# A minibinder for an RTX toxin-activating lysine-acyltransferase

The target is an RTX toxin-activating lysine-acyltransferase from Hyphomicrobiales.

Target sequence: MQNTDQVHSGGHGNVQPSKDAGQARINAIGHAVWLMSRSPLHKHLMITDIEWLVTPPIMLGQFHLWERAGNPFGFASWALLGEEAEDRIVTKGIRRLMPTDWKSGDQLWLIDFICPFGGQEGLIEELKTQVLSARRFKMLQAAPGGRKAVVEW

Starting binder: RRTRIDETDDGILLTITDEEGNPLLSVYYSLYDDDDDDDGDDDALARRQGRAFIRDVLRRYNRGRTFFIFVI

A model of the two together, with the target as the first chain:
């Protein structure tokens, strides 16, 4: 009935749990970056964009990674913005988001979504109903003439 | 379900609420762009484009379709 996998997790008092947590963060960053490389929207971003767009939500646990048999196929990240950060990205754009903004208040914003293999409507619905527990969120939407719209869903 | 479209000098707001007044969707299209291009000659075109955009969002919503075009 019991298997050996449960036995190895009983050693909470050693360095392995701290090392495993750091490894999990690096692994999540690696999966996100791999998905970016497969995404027409994301593949043109610079390595310097990882530090403001990818790393902060992963360190805060404000992300969801979809995997099938260890193979990632979707990634979403969200911020909890304060009023100043919210106003700044609405008026000046998403690229004005700073690492410290990701948990600066209580306004839930879907910041990024990487879905290079299709099925985006299903993943967004799962994100809203199950991952975010049907909590309302905002996002920036591209609009004609190079403009932006603010959507609250 | 109730739908409102409110136009002001600054933008166009679509709101959709249920019968009890709870919000289901809102979409705000701003006529002010981030380039500070406040040329009055372009306002009529931008407003026409905004109305068309808002109507398309409403149409997709009424058909149960979700779409997002992220700005990165």
């Amino acid at each position: 009935m019991q298997n050996t996998d449960q036995v190895h997790s009983g050693g909470h008092g050693n360095v392995q749990p701290s090392k495993d947590a750091g490894q999990a963060r690096i692994n999540a960053i690696g999966h996100a970056v791999w998905l970016m490389s497969r995404s027409p929207l994301h593949k043109h971003l610079m390595i310097t964009d990882i530090e403001w767009l990818v790393t902060p939500p992963i360190m805060l646990g404000q992300f969801h990674l979809w995997e099938r048999a260890g193979n990632p196929f979707g990634f979403a990240s969200w911020a909890l913005l304060g009023e100043e950060a919210e106003d700044r990205i609405v008026t000046k754009g998403i690229r004005r988001l700073m690492p410290t903004d990701w948990k600066s208040g209580d306004q839930l914003w879907l910041i990024d979504f990487i879905c290079p293999f299709g099925g985006q409507e299903g993943l967004i619905e799962e994100l809203k109903t199950q991952v975010l527990s049907a909590r309302r969120f905002k996002m920036l939407q591209a609009a004609p003439g190079g403009r932006k719209a603010v959507v609250e869903w | 379900r109730r739908t409102r479209i409110d136009e002001t000098d600054d933008g166009i707001l679509l709101t959709i609420t249920d019968e009890e007044g709870n919000p289901l969707l809102s979409v705000y299209y701003s006529l002010y762009d981030d380039d500070d291009d406040d040329d009055g000659d372009d306002d009529a075109l931008a407003r026409r484009q905004g109305r068309a955009f808002i109507r398309d969002v409403l149409r997709r919503y009424n058909r149960g379709r979700t779409f997002f075009i992220f700005v990165i």

Every structure and binding effect described here is a computational prediction, not a measurement.

## Trial 1: L25P and D33K

L25P with D33K is predicted to destabilize the complex severely. In the binder's third strand, L25 rests against target W153; proline loses that contact and cannot donate a backbone hydrogen bond, making it a poor strand residue. In the following loop, K33 puts a positive charge beside target R147. Either mutation could be responsible.

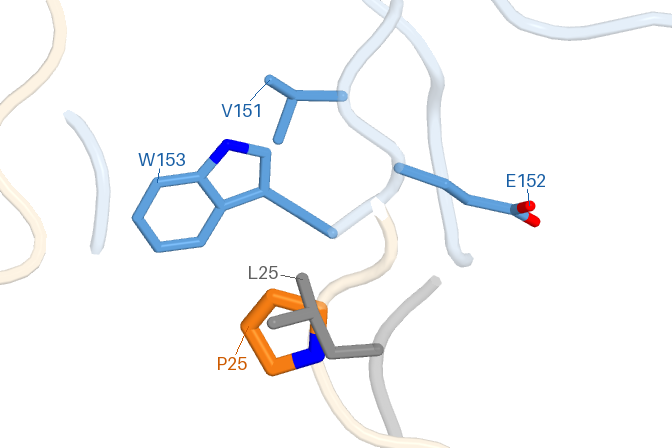
L25P near target V151, E152 and W153, with the old side chain gray, the new one orange and target residues blue. In every panel, a dashed line is a polar contact in that particular model; the discussion ignores those that don't recur across predictions.

## Trial 2: L25E and D34G

The predicted effect of L25E and D34G is strongly negative, and the variant cannot be placed reliably on the target. Binder loop residue D34 has no steady contact to lose, so the likelier cause is a carboxylate replacing the leucine beside target W153.

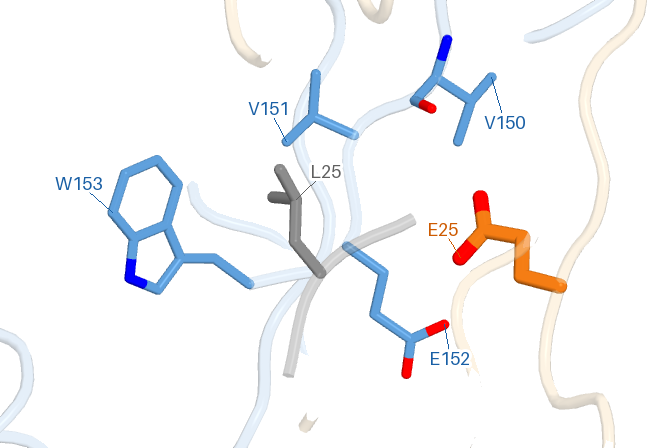
L25E, overlaid on the starting pose, near target V150 through W153.

## Trial 3: L25M and F53M

Together, L25M and F53M leave predicted stability about unchanged. Methionine, long and nonpolar, preserves the contact with target W153. In the binder's first helix, F53 covers target Q141, A143, P144 and A149, whereas M53 reaches only P144, at little apparent cost. The starting design remains the current lead.

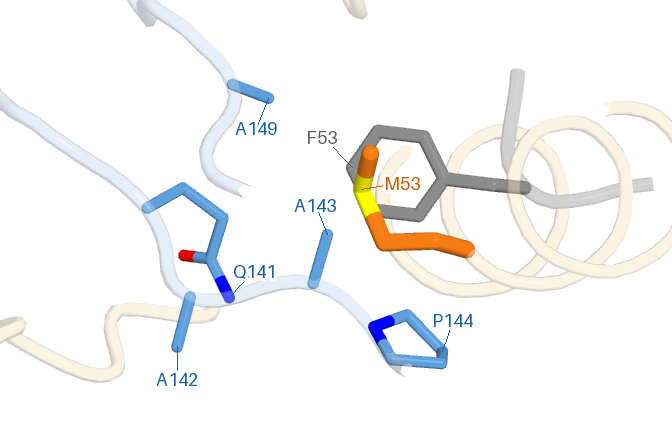
F53M beside target Q141 through P144 and A149.

## Trial 4: Y28F and F70Q

Y28F and F70Q have a neutral predicted effect. Binder residue 28 pairs with target V150 through its backbone, which needs no ring hydroxyl. In the binder's tail, F70 lies against target L110, F113 and M139. Glutamine instead forms hydrogen bonds with target D112 and the F113 backbone, perhaps offsetting the lost hydrophobic contact.

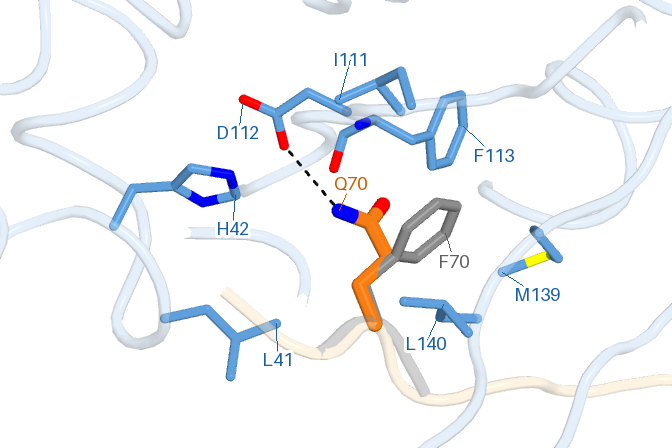
F70Q among target residues including D112, F113 and M139.

## Trial 5: V27H and Y28H

V27H plus Y28H is predicted to destabilize the complex greatly, leaving no dependable binding pose. In the current lead, V27 touches target V151 while Y28 pairs with target V150. Histidine is more polar and less inclined to form strands than either residue, so the substitutions may undermine the pairing.

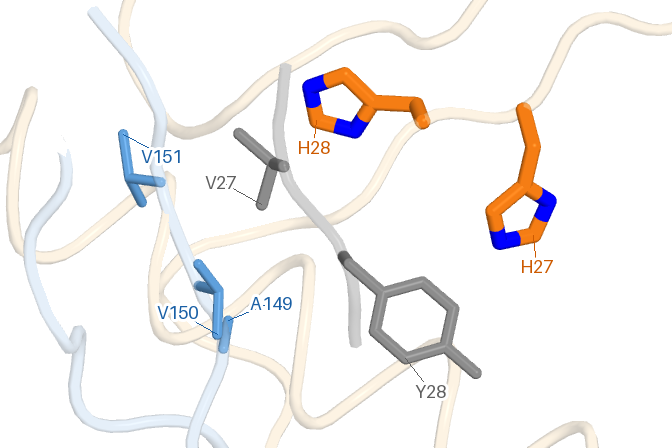
V27H and Y28H, overlaid on the starting pose, near target A149, V150 and V151.

## Trial 6: P23V and F70D

For P23V and F70D, the predicted effect is negative. Binder loop residue 23 keeps its contact and backbone hydrogen bond with target R136. D70, however, leaves target L110, F113 and M139 for L41, and binder I69 loses its hydrogen bond to target Q141. Unlike glutamine, aspartate is charged, and probably suits this hydrophobic patch next to acidic D112 poorly.

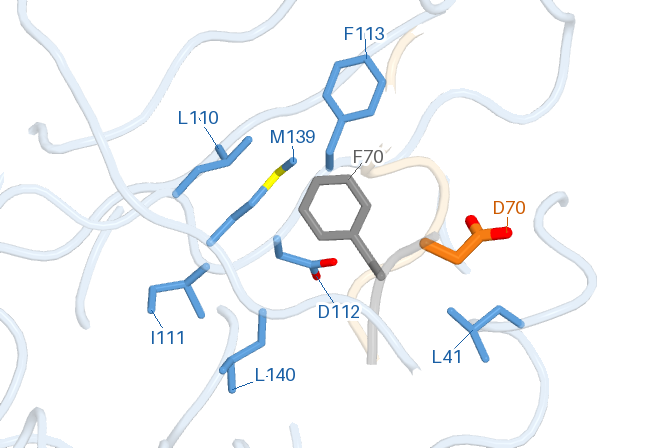
F70D near target L41, L110 through F113 and M139.

## Trial 7: L25A and L31N

A large destabilization is predicted for L25A with L31N. A25 still touches target W153, and binder loop residue 31 keeps its backbone hydrogen bond to target R147. The contacts alone do not explain the loss, though alanine offers the tryptophan far less surface than leucine or methionine does.

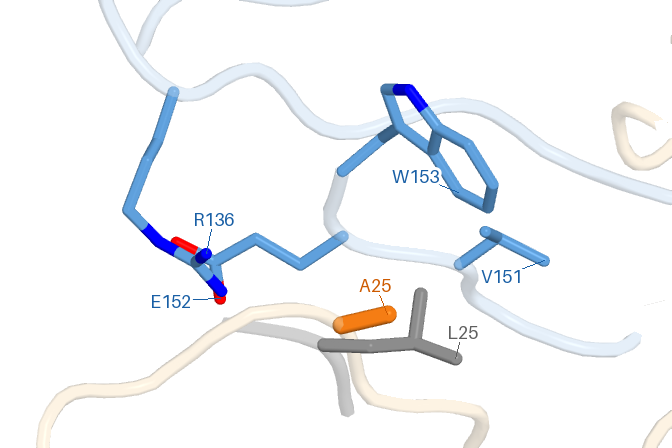
L25A near target R136, V151, E152 and W153.

## Trial 8: L25V and S26R

L25V and S26R are predicted to destabilize the complex. In the binder's strand, R26 retains the backbone pairing with target E152 and adds a salt bridge to it, while V25 still meets target W153. The shorter valine may cover that ring too poorly for the new charge pair to compensate.

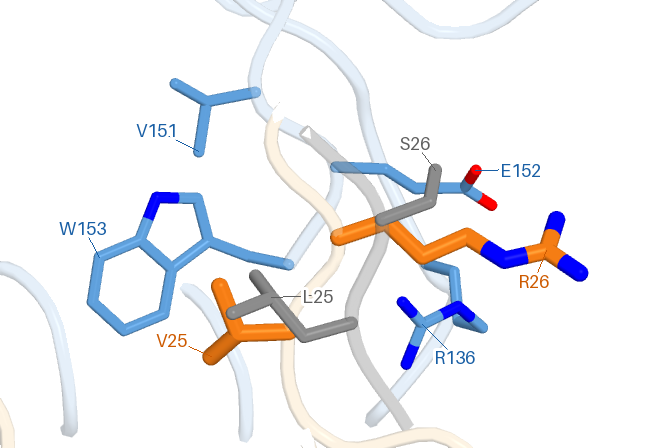
S26R and L25V near target R136, V151, E152 and W153.

## Trial 9: P23L and L31D

P23L with L31D is predicted to stabilize the complex, and this variant becomes the current lead. L23 gives up the backbone hydrogen bond to target R136 but lies against both R136 and E152. D31 keeps the backbone bond to target R147 and brings negative charge near a basic stretch of the target, though it forms no salt bridge. Either mutation may contribute.

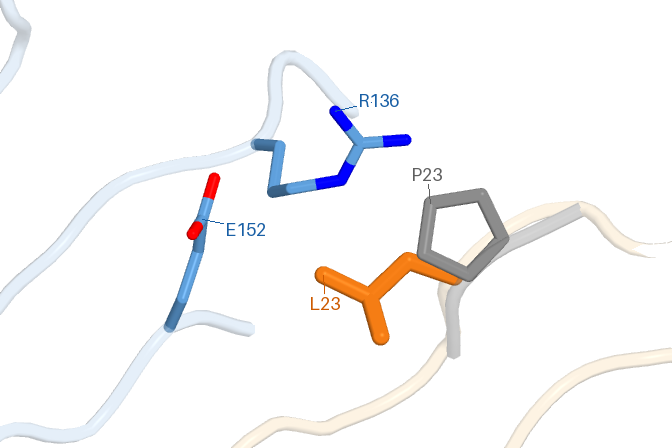
P23L beside target R136 and E152.

## Trial 10: D34Y and R60K

The predicted effect of D34Y and R60K is negligible. In the current lead, D34 forms a salt bridge with target K148; tyrosine trades it for contact with target T91 and K92, apparently an even exchange. Position 60, in the binder's helix, has no steady target contact with either side chain.

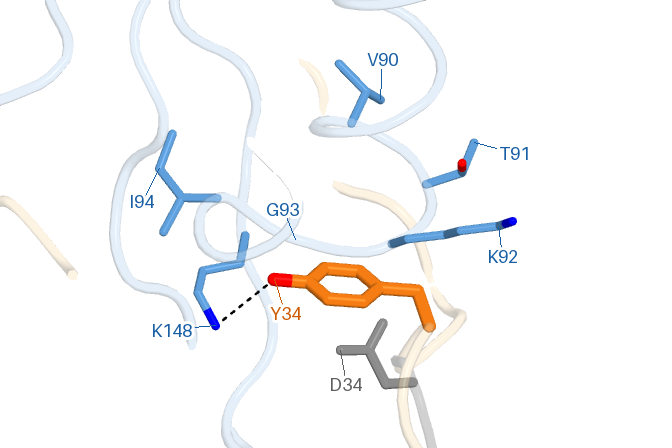
D34Y near target V90 through I94 and K148.

## Trial 11: Y28F and I69N

Y28F and I69N neither stabilize nor destabilize the modelled complex appreciably. F28 again pairs with target V150. In the binder's tail, N69 loses isoleucine's nonpolar contact with target A142 but keeps the backbone hydrogen bonds to Q141 and A142, suggesting that the main chain matters most here.

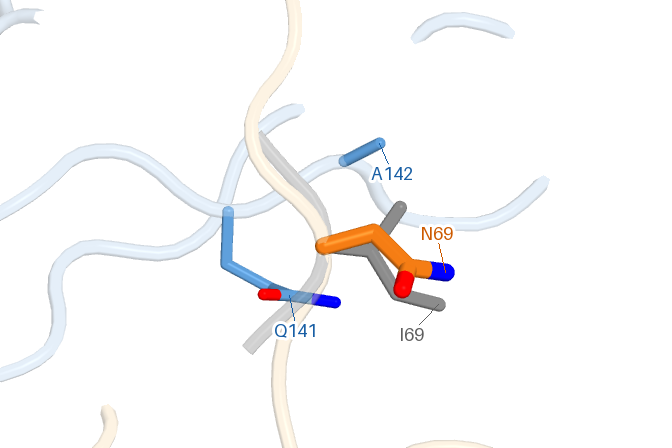
I69N beside target Q141 and A142.

## Trial 12: F53Y and I69N

The predicted effect of F53Y with I69N is positive, and both mutations pass into the current lead. Y53 stays against target A143, P144 and A149 but leaves Q141, while N69 keeps its backbone bonds. Nearby, binder S30 now pairs with target K148, binder A46 touches target R147, and binder Q49 gains a hydrogen bond to that arginine.

Since I69N brings no gain alongside Y28F, the tyrosine is the likelier cause. Its hydroxyl shows no hydrogen bond to the target, so it may act by reseating the helix.

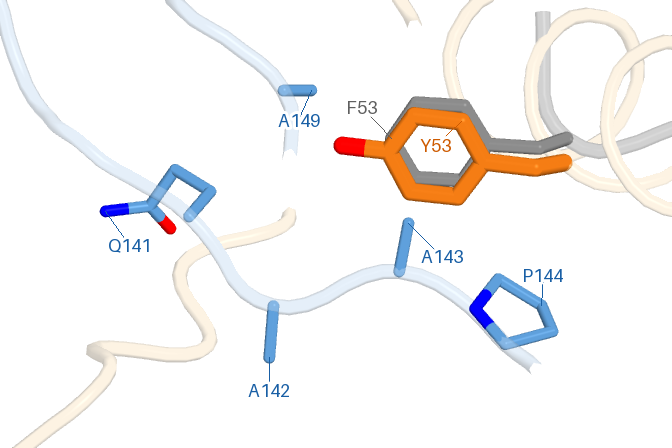
F53Y beside target Q141 through P144 and A149.

## Trial 13: Y53R and F70L

Y53R and F70L are predicted to destabilize the complex sharply, and no reliable pose emerges. The binder loses the ring covering target A143, P144 and A149, and the ring lying against target L110, I111, F113 and M139. Arginine may also be repelled by target R147, but the two mutations' effects cannot be separated.

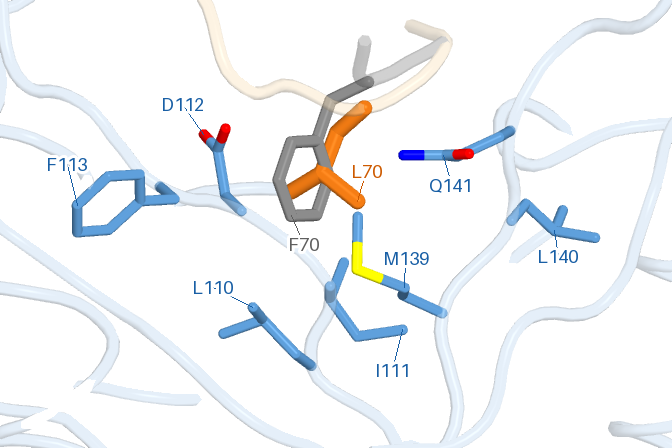
F70L near target L110 through F113 and M139 through Q141.

## Trial 14: Y29Q and V71L

Y29Q with V71L has a negative predicted effect. In the binder's strand, Y29 touches target A143 and R147, whereas glutamine keeps only A143; binder Q49 also loses target P144. In the tail, L71 adds target L140 and K148 to valine's contacts with Q141 and A142. Losing the aromatic face against the arginine may outweigh these gains.

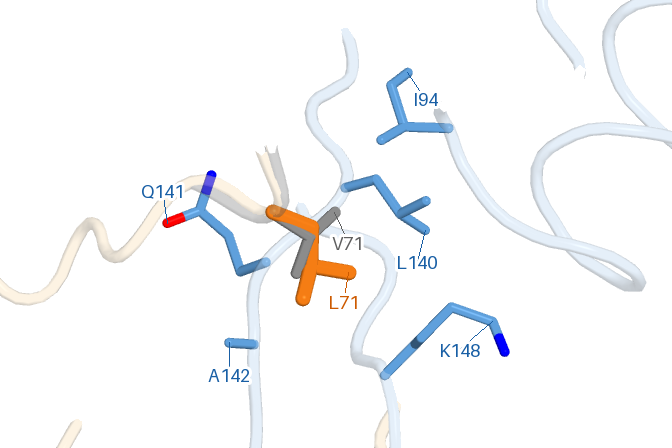
V71L near target I94, L140, Q141, A142 and K148.

## Trial 15: Q49E and N69Y

Predicted stability hardly moves with Q49E and N69Y. In the binder's helix, E49 turns a hydrogen bond with target R147 into a salt bridge and still touches target P144. Y69 keeps its backbone bond to target Q141 but loses the pairing with A142, so gain and loss may cancel.

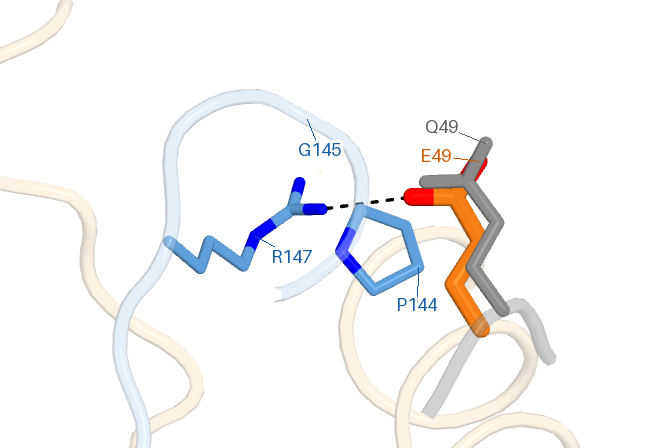
Q49E near target P144, G145 and R147.

## Trial 16: L23T and D33S

L23T and D33S are predicted to be neutral. T23 loses contact with target E152 but restores the backbone hydrogen bond to target R136, and S33 touches target R147 as aspartate does. Neither the leucine nor this acidic group appears essential.

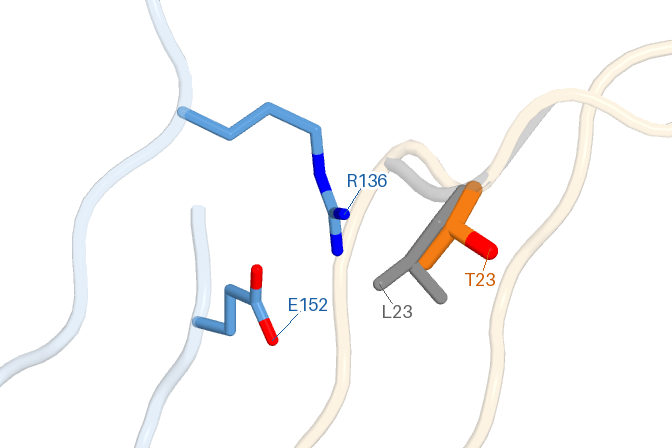
L23T beside target R136 and E152.

## Trial 17: D33N and R65F

Little change in stability is predicted for D33N with R65F. N33 stays against target R147 and adds a hydrogen bond to the backbone of target G145. Binder loop residue 65 only grazes target E121 with either side chain. Binder T66 and F67 lose contact with target E121 and V151, respectively, perhaps offsetting the new bond.

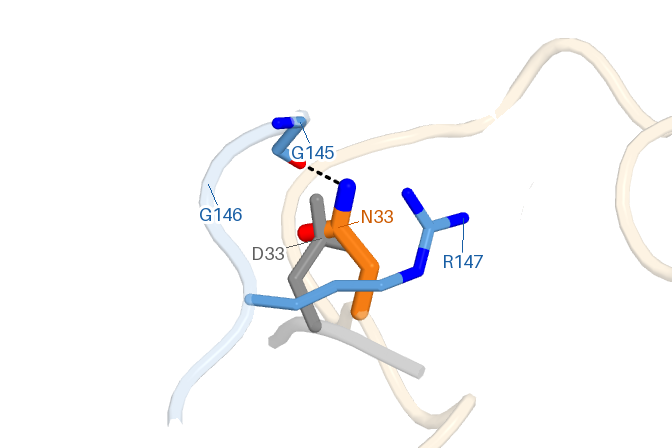
D33N near target G145, G146 and R147.

## Trial 18: Y53F and F67M

Y53F and F67M are predicted to destabilize the complex. F53 regains target Q141, but the binder loses the S30 pairing with target K148 and the A46 contact with target R147. Both arrived with the tyrosine, which supports its proposed role. Yet M67, in the tail, also abandons target V151, and binder F68 loses target W153, so either mutation could account for the decline.

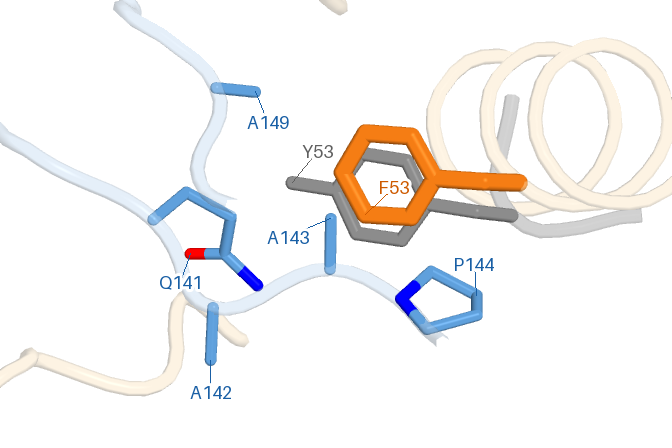
Y53F beside target Q141 through P144 and A149.

## Trial 19: Y28F and V71A

The predicted effect of Y28F and V71A is neutral. F28 preserves the pairing with target V150, and A71 keeps target A142 while losing Q141. Binder Q49 also loses its hydrogen bond to target R147, without evident cost. The current lead stands.

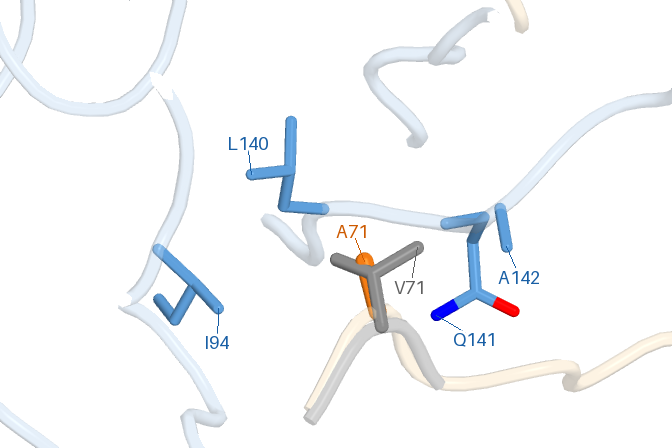
V71A near target I94, L140, Q141 and A142.

## The final design

The best design comes from trial 12 and carries P23L, L31D, F53Y and I69N. Its interface is modelled with confidence and is predicted to be more stable than the starting one.

Final binder: RRTRIDETDDGILLTITDEEGNLLLSVYYSDYDDDDDDDGDDDALARRQGRAYIRDVLRRYNRGRTFFNFVI

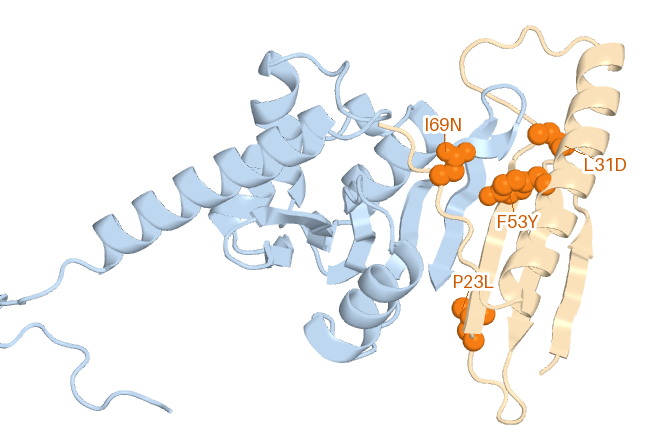
The final complex, with the target pale blue, the binder pale orange and the mutated side chains as orange spheres.

## What the target wants from a binder

The predictions favor a binder strand whose positions 26, 28 and 30 pair through the backbone with target E152, V150 and K148. Along it, they favor leucine or methionine at 25 against target W153, and an aromatic ring at 28, with or without a hydroxyl. Valine at 27 and tyrosine at 29 are worth keeping, as is the combination of L23 and D31 in the flanking loops.

In the binder's helix, tyrosine at 53 appears best over target A143, P144 and A149. In the tail, the favored design keeps phenylalanines at 67, 68 and 70 against hydrophobic target residues including V151, W153 and F113, although glutamine is tolerated at 70. Position 69 contributes mainly backbone bonds, and 71 accepts a small side chain.

The predictions argue against short, charged or proline residues at binder position 25, histidines at 27 and 28, aspartate at 70, and positive charge at 33 or 53, near target R147. Because the mutations come in pairs, each warning is an inference. Added salt bridges bring no net predicted gain in trials 8 and 15, so preserving backbone pairing and hydrophobic contact appears to come first.